Student: The target is a histidine triad protein from the Parcubacteria group: MCIFCSIASGETPAHRLYEDEKTLAFLEIDPSSPGHTMVIPQKHVEDFMDLDGNLMSAVMETVQKVAGMIEKGLGADNFTIGVNSGKIVGRHVEHVHVHIIPRFPDDGGHYIQGVVKRPVQDTLEEIREKITKHGN

The starting binder is a nanobody: QVQLQESGGGLVQAGGSLRLSCVASGRSSIFKLAVWFRQAPGKERKFVAAIHLEKIKYAESVKGRFTISRDNAKNTVHLQMNSLKPEDTAVYYCHSIYSLGAYQYWGKGTQVTVSS

Predicted structure:
């Protein structure tokens, strides 16, 4: 059992913002900005790539709803919204969670493409071909 | 490097008491949310008690018998376990959460065995 499963069951306390049958939203306890929120599926799904379409849709609908609640409550109308997928990108959380990070003028943050910098050696066409030749 | 060390487990007769401690080293003040879990042989890890700031929650099966507390000066979380029952037999794990999305730490566990 992971900590997010324990929060979803109601055993471990959290600052809940929204809950329905499939999803739960609660505040991060070490927030990057006021209103930094986690949205999770109620059931344990380890990675974004493992979500089925119905559950993925429910999670993202909750993300949108909760972002609207944050806007009304805090006056924050700019967000960075994202998911870390895979073992090397996150801090070892085994339950899918979507971050909602409210953005403010001069908040010291970067836009989402600034998270990573790795030089690209191949041409765009070479990369496109590698990606599409197995499933497109 | 953060390490959690549980201690205070052991063998005790039903009706007895034990006090578990979880000490964090390598970095001070890592207990924003502290949770005790336990795992009986062949079973899933289950919630026992949590403390976050002043808010405390217990599993129904331990309410009134167990008490969680925190000593910030010693970077330690305790679980006082009274009126122990054979059903409390498990490995007890300390879980420290500094950030829900990133910085979480587990101890290696301490065995509690309650004989009837």
């Amino acid at each position: 059992m992971c900590i997010f499963c324990s929060i979803a069951s109601g055993e471990t306390p959290a600052h809940r913002l929204y809950e329905d049958e499939k999803t739960l939203a609660f505040l991060e306890i070490d927030p990057s900005s006021p209103g930094h929120t986690m949205v999770i599926p109620q059931k344990h799904v380890e990675d974004f790539m493992d979500l089925d379409g119905n559950l993925m849709s429910a999670v993202m609908e909750t993300v949108q709803k909760v972002a609207g609640m944050i806007e009304k409550g805090l006056g924050a109308d700019n967000f960075t919204i994202g998911v870390n997928s895979g073992k090397i990108v996150g801090r070892h959380v085994e339950h899918v969670h979507v971050h909602i990070i409210p953005r403010f003028p001069d908040d010291g943050g970067h836009y989402i493409q600034g998270v990573v910098k790795r030089p690209v050696q191949d041409t765009l066409e070479e990369i496109r071909e590698k990606i599409t030749k197995h499933g497109n | 490097q953060v390490q959690l060390q549980e201690s205070g487990g052991g063998l005790v007769q039903a009706g007895g008491s034990l006090r578990l401690s979880c000490v964090a080293s390598g970095r001070s003040s890592i207990f924003k949310l502290a949770v005790w879990f336990r795992q009986a042989p062949g079973k899933e890890r289950k919630f026992v008690a949590a403390i976050h700031l002043e808010k405390i929650k217990y599993a129904e099966s331990v309410k009134g018998r167990f008490t969680i507390s925190r000593d910030n000066a010693k970077n330690t979380v305790h679980l006082q376990m009274n009126s122990l029952k054979p059903e409390d037999t498990a490995v007890y794990y300390c879980h420290s959460i500094y950030s829900l999305g990133a910085y979480q730490y587990w101890g290696k566990g301490t065995q509690v065995t309650v004989s009837s």

How does it sit?

Tutor: All structures and outcomes here come from prediction, so real binding may differ. Numbering runs sequentially along each chain, without an antibody scheme.

In the binder's CDR3 loop, L100 nestles among target F4, I7, F26, E28 and I29, while S99 and the backbones of L100 and G101 hydrogen-bond to target E28. In CDR1, K32 forms a salt bridge with target D30. CDR2 and framework residues cover target G10 to P13.

Student: What do the binder substitutions A50Y and A102E do as a first step?

Tutor: A50 in CDR2 rests on target P13, while A102 in CDR3 has no steady partner. The pair is expected to hurt badly. No reliable pose emerges, so contacts cannot tell us which is responsible.

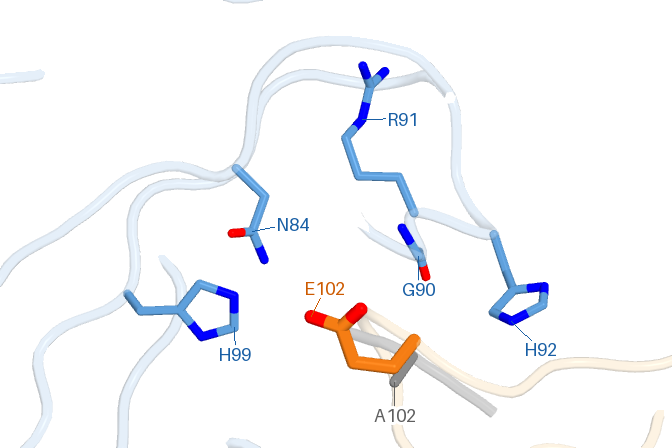
A102E near target R91 and H92, with the old side chain gray, the new one orange and target residues blue. Each close-up shows one of several predicted models, with close polar atoms joined by dashes; the discussion ignores those that don't recur across predictions.

Student: What about H52V, L100P and A102K?

Tutor: H52 in CDR2 leans on target I29, L100 fills the hydrophobic patch, and A102 is unengaged. This greatly underperforms the start in silico, with no dependable placement. Proline lacks a backbone NH and might lose the bond to target E28, though its effect isn't isolated.

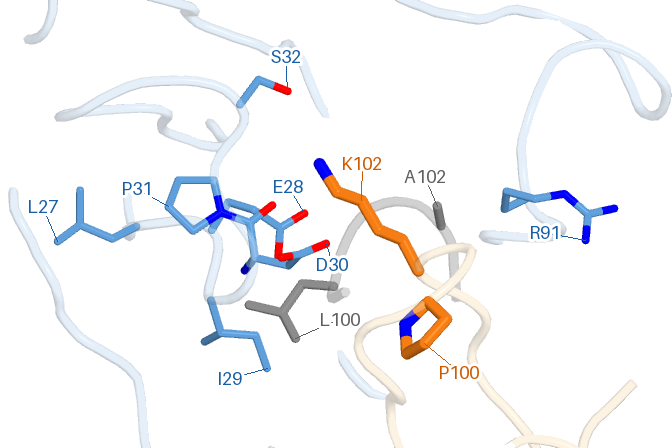
L100P and A102K, laid onto the earlier pose near target E28, I29 and R91.

Student: And S99A, G101T and A102V?

Tutor: S99 and G101 both bond to target E28, while A102 holds nothing. The set is predicted to impair binding. A99 touches target D30, T101 bonds to target E28 and meets M38, H97 and H99, and V102 reaches target H92. Losing the serine's hydrogen bond may outweigh the extra packing.

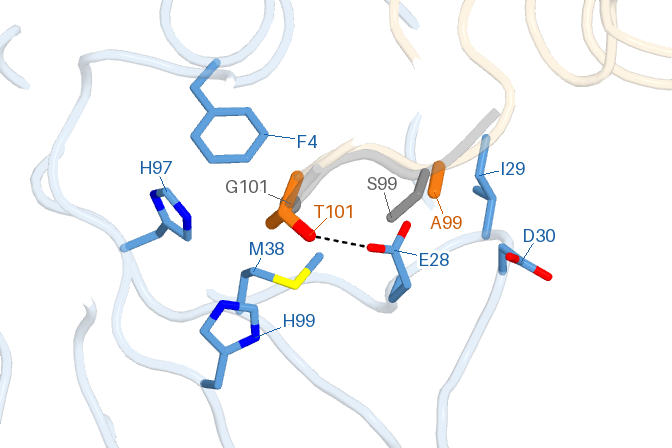
G101T and S99A with target E28, D30, M38, H97 and H99.

Student: What does A102W do alone?

Tutor: It replaces that unengaged alanine with the largest side chain, and is expected to hurt severely. The binder finds no convincing pose, suggesting that this part of the loop has little room for bulk.

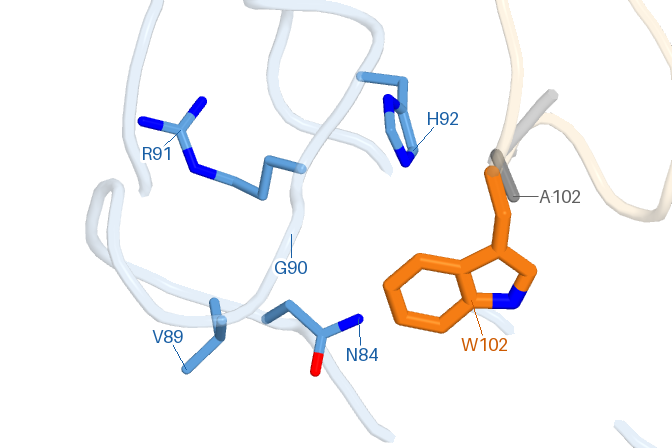
A102W beside target G90, R91 and H92.

Student: How about K55G with L100P?

Tutor: K55 in CDR2 has no lasting contact, whereas L100 supplies both packing and a backbone bond to target E28. The variant underperforms heavily in silico, leaving the start as the best design so far. Both variants carrying this proline lack a reliable pose, which casts suspicion on it.

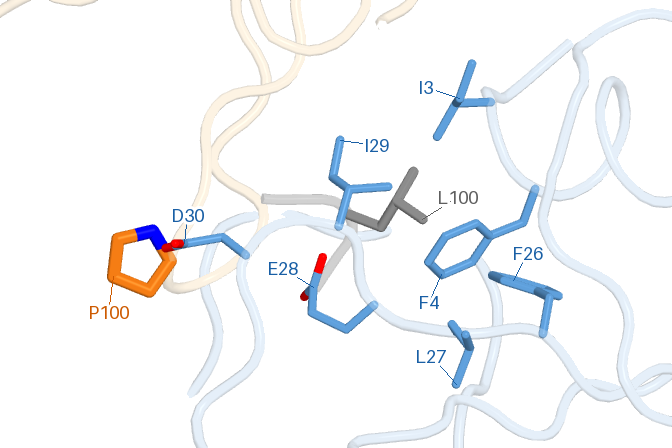
L100P, overlaid on the earlier pose among target F4, F26, E28 and I29.

Student: What happens with V35Q, K57D and I97Q?

Tutor: V35 grazes target I3 and T12, K57 bonds to the backbone of target G10 and lies against E11, and I97 rests on target I3. Together they are predicted to impair binding sharply. There is no trustworthy pose to inspect, but aspartate might repel target E11, and glutamines may suit the greasy target I3 poorly.

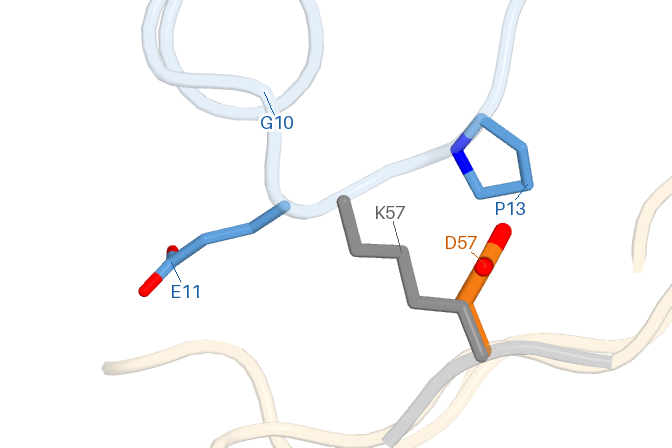
K57D, placed on the earlier pose beside target G10, E11 and P13.

Student: And K55M, Y98P and G101S?

Tutor: K55 lacks a partner, Y98 lies against target D30, and G101 bonds to target E28 through its backbone. This step outperforms the start in silico and becomes the best design so far. M55 settles on target P13, A14 and H15, while P98 only brushes target I29 and D30. S101 keeps the backbone bond and adds its hydroxyl to target E28, and L100 gains target M38. The new packing and hydrogen bond could both contribute.

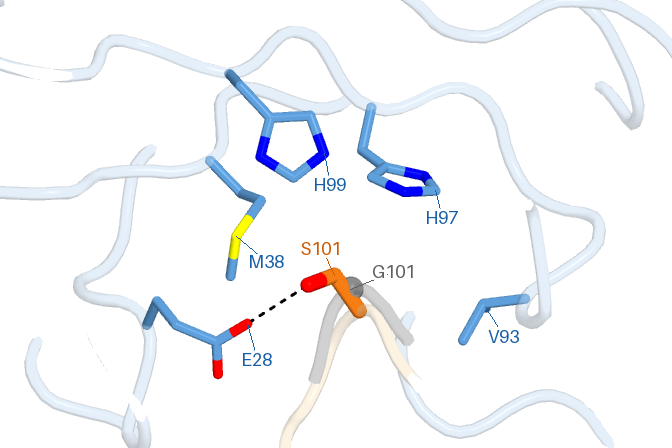
G101S with target E28, M38, H97 and H99.

Student: On that design, what does Y103P do?

Tutor: Y103 in CDR3 sits against target H92. Predicted binding is about unchanged, so tyrosine stays. Proline touches the same histidine, suggesting the aromatic ring is dispensable. Elsewhere, L33 gains target P13 and K32 loses its bond to the backbone of target I29.

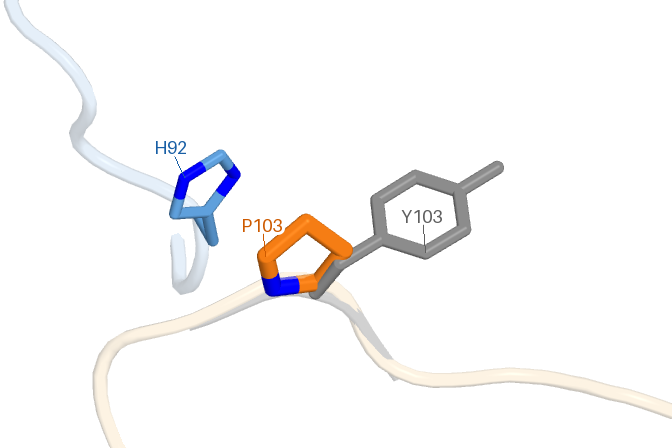
Y103P beside target H92.

Student: What about L33A, M55L and S101T?

Tutor: L33 contacts target T12, M55 covers target P13 to H15, and S101 bonds to target E28. The combination is expected to hurt and is dropped. L55 and T101 preserve those contacts, with T101 adding target M38, H97 and H99, but A33 merely skims target I29. Binder K32 and H52 also shift their contacts. Lost leucine packing or crowding by threonine could be responsible.

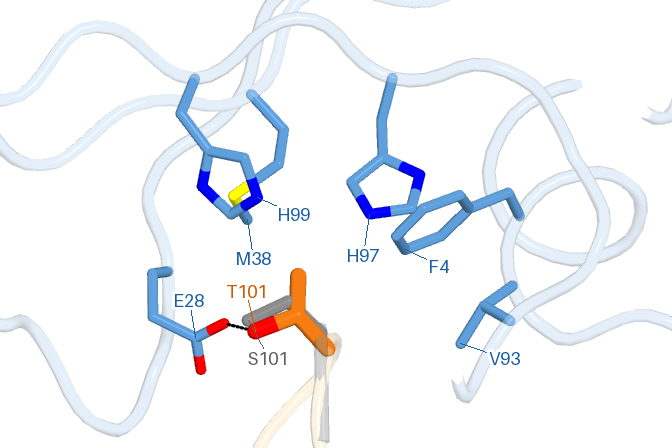
S101T among target E28, M38, H97 and H99.

Student: And H52L alone?

Tutor: H52 touches target I29. The substitution is predicted to improve binding and is carried forward. Leucine spans target P13, H15 and I29, while L33 picks up target I3 and P13. A flexible nonpolar side chain of this size probably fits between the proline and isoleucine better than histidine does.

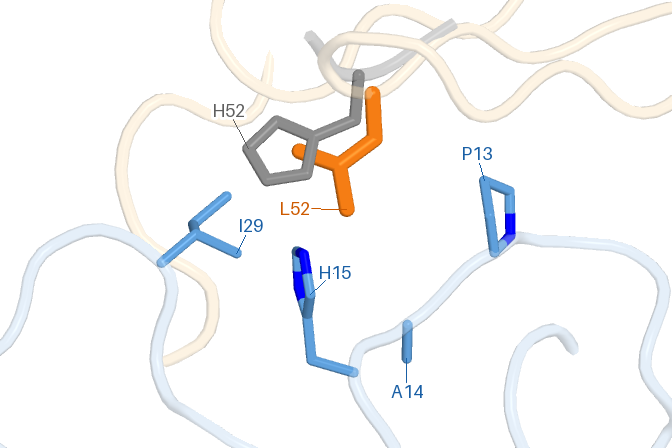
H52L with target P13, A14, H15 and I29.

Student: What comes of A102G with Y103P?

Tutor: A102 now grazes target H92, and Y103 rests on it. The pair outperforms the best design so far in silico, and both are kept. The contacts stay the same, so they don't explain the gain. Y103P was neutral in an earlier background, hinting that glycine, alone or with proline, lets the loop turn more comfortably.

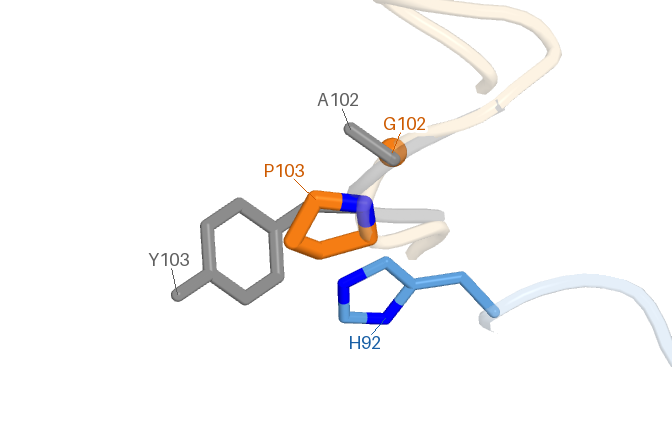
Y103P and A102G next to target H92.

Student: How do L53Y and G102V fare?

Tutor: L53 in CDR2 lightly touches target H15, as G102 does target H92. This step is expected to hurt greatly, and neither is kept. Y53 presses on target H15, V102 still only grazes its partner, and L100 loses target M38. Valine may strain the loop, consistent with the other large residues at 102, but tyrosine could share the blame.

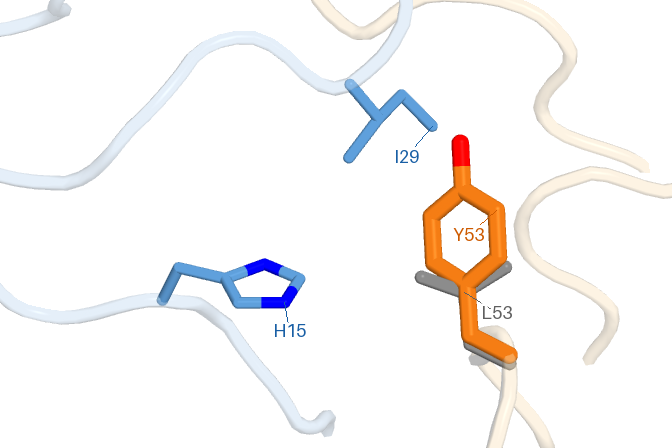
L53Y near target H15 and I29.

Student: What does I97A do?

Tutor: I97 in CDR3 lies against target I3. Trimming it is predicted to improve binding, giving a new best design so far. A97 hardly reaches target I29, but binder L53, H95 and Q104 gain target I29, I3 and V93, respectively. Meanwhile, K32 loses its bond to the backbone of target I29, and L33 leaves target T12 and P13. The smaller residue may let the whole binder settle differently.

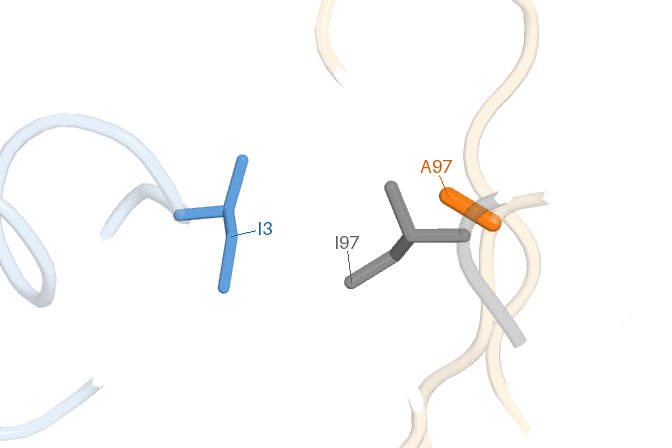
I97A beside target I3.

Student: And P98Y, restoring the starting residue?

Tutor: P98 only brushes target I29 and D30. The two versions perform about equally in silico, so proline stays. Tyrosine makes the same faint contacts, although K32 regains its bond to target I29. This side chain seems to contribute little directly.

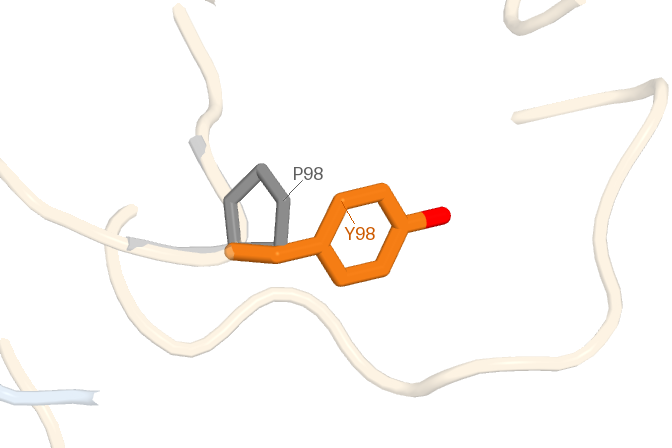
P98Y, with no target residue close enough to be drawn.

Student: What about L52Y with L100Y?

Tutor: L52 rests on target P13 and I29. L100 contacts target I7, F26, I29 and M38 and bonds to E28. The pair is predicted to impair binding strongly, so both leucines stay. Y52 adds target A14 and H15, with a hydrogen bond to the latter. Y100 adds target F4, A14 and a bond to the P13 backbone. However, M55 loses target A14 and H15. The rings may crowd it out or bury their hydroxyls at a cost, so extra contacts need not mean a better fit.

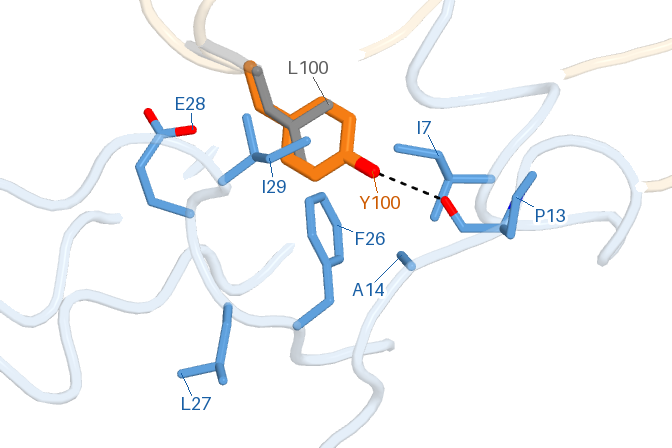
L100Y among target I7, P13, A14, F26, E28 and I29.

Student: Which design is best overall?

Tutor: The one carrying H52L, K55M, I97A, Y98P, G101S, A102G and Y103P. It far outperforms the start in silico, with a confidently predicted interface: QVQLQESGGGLVQAGGSLRLSCVASGRSSIFKLAVWFRQAPGKERKFVAAILLEMIKYAESVKGRFTISRDNAKNTVHLQMNSLKPEDTAVYYCHSAPSLSGPQYWGKGTQVTVSS

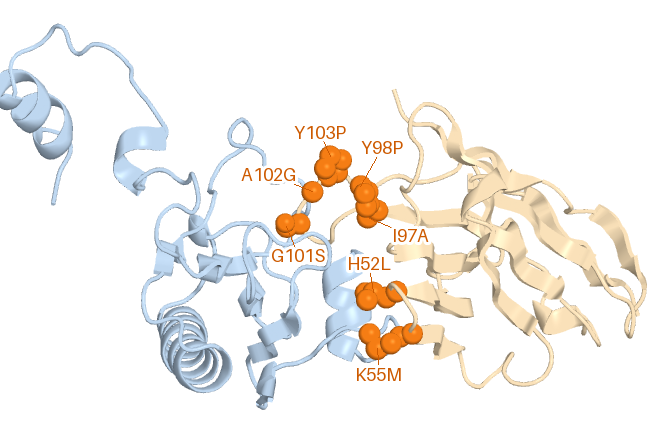
The final complex, with the target pale blue, the binder pale orange and side chains that differ from the start as orange spheres.

Student: So what does this target want from a binder?

Tutor: The predictions favor leucine at binder position 100, against target I7, F26, I29 and M38, with its backbone and a serine at 101 bonding to target E28. They also favor medium-sized nonpolar residues in CDR2: L52 on target P13 and I29, and M55 along target P13 to H15. Around these, K32 pairs with target D30, K57 bonds to target G10, L33 and H95 cover target I3, and P103 and Q104 meet target H92 and V93.

Small residues are preferred at 97 and 102, while 98 and 103 accept proline or tyrosine. The clearest thing to avoid is bulk at 102. Proline at 100, tyrosines at 52 and 100, threonine at 101 and aspartate at 57 also look unfavorable, though each appears only alongside other substitutions.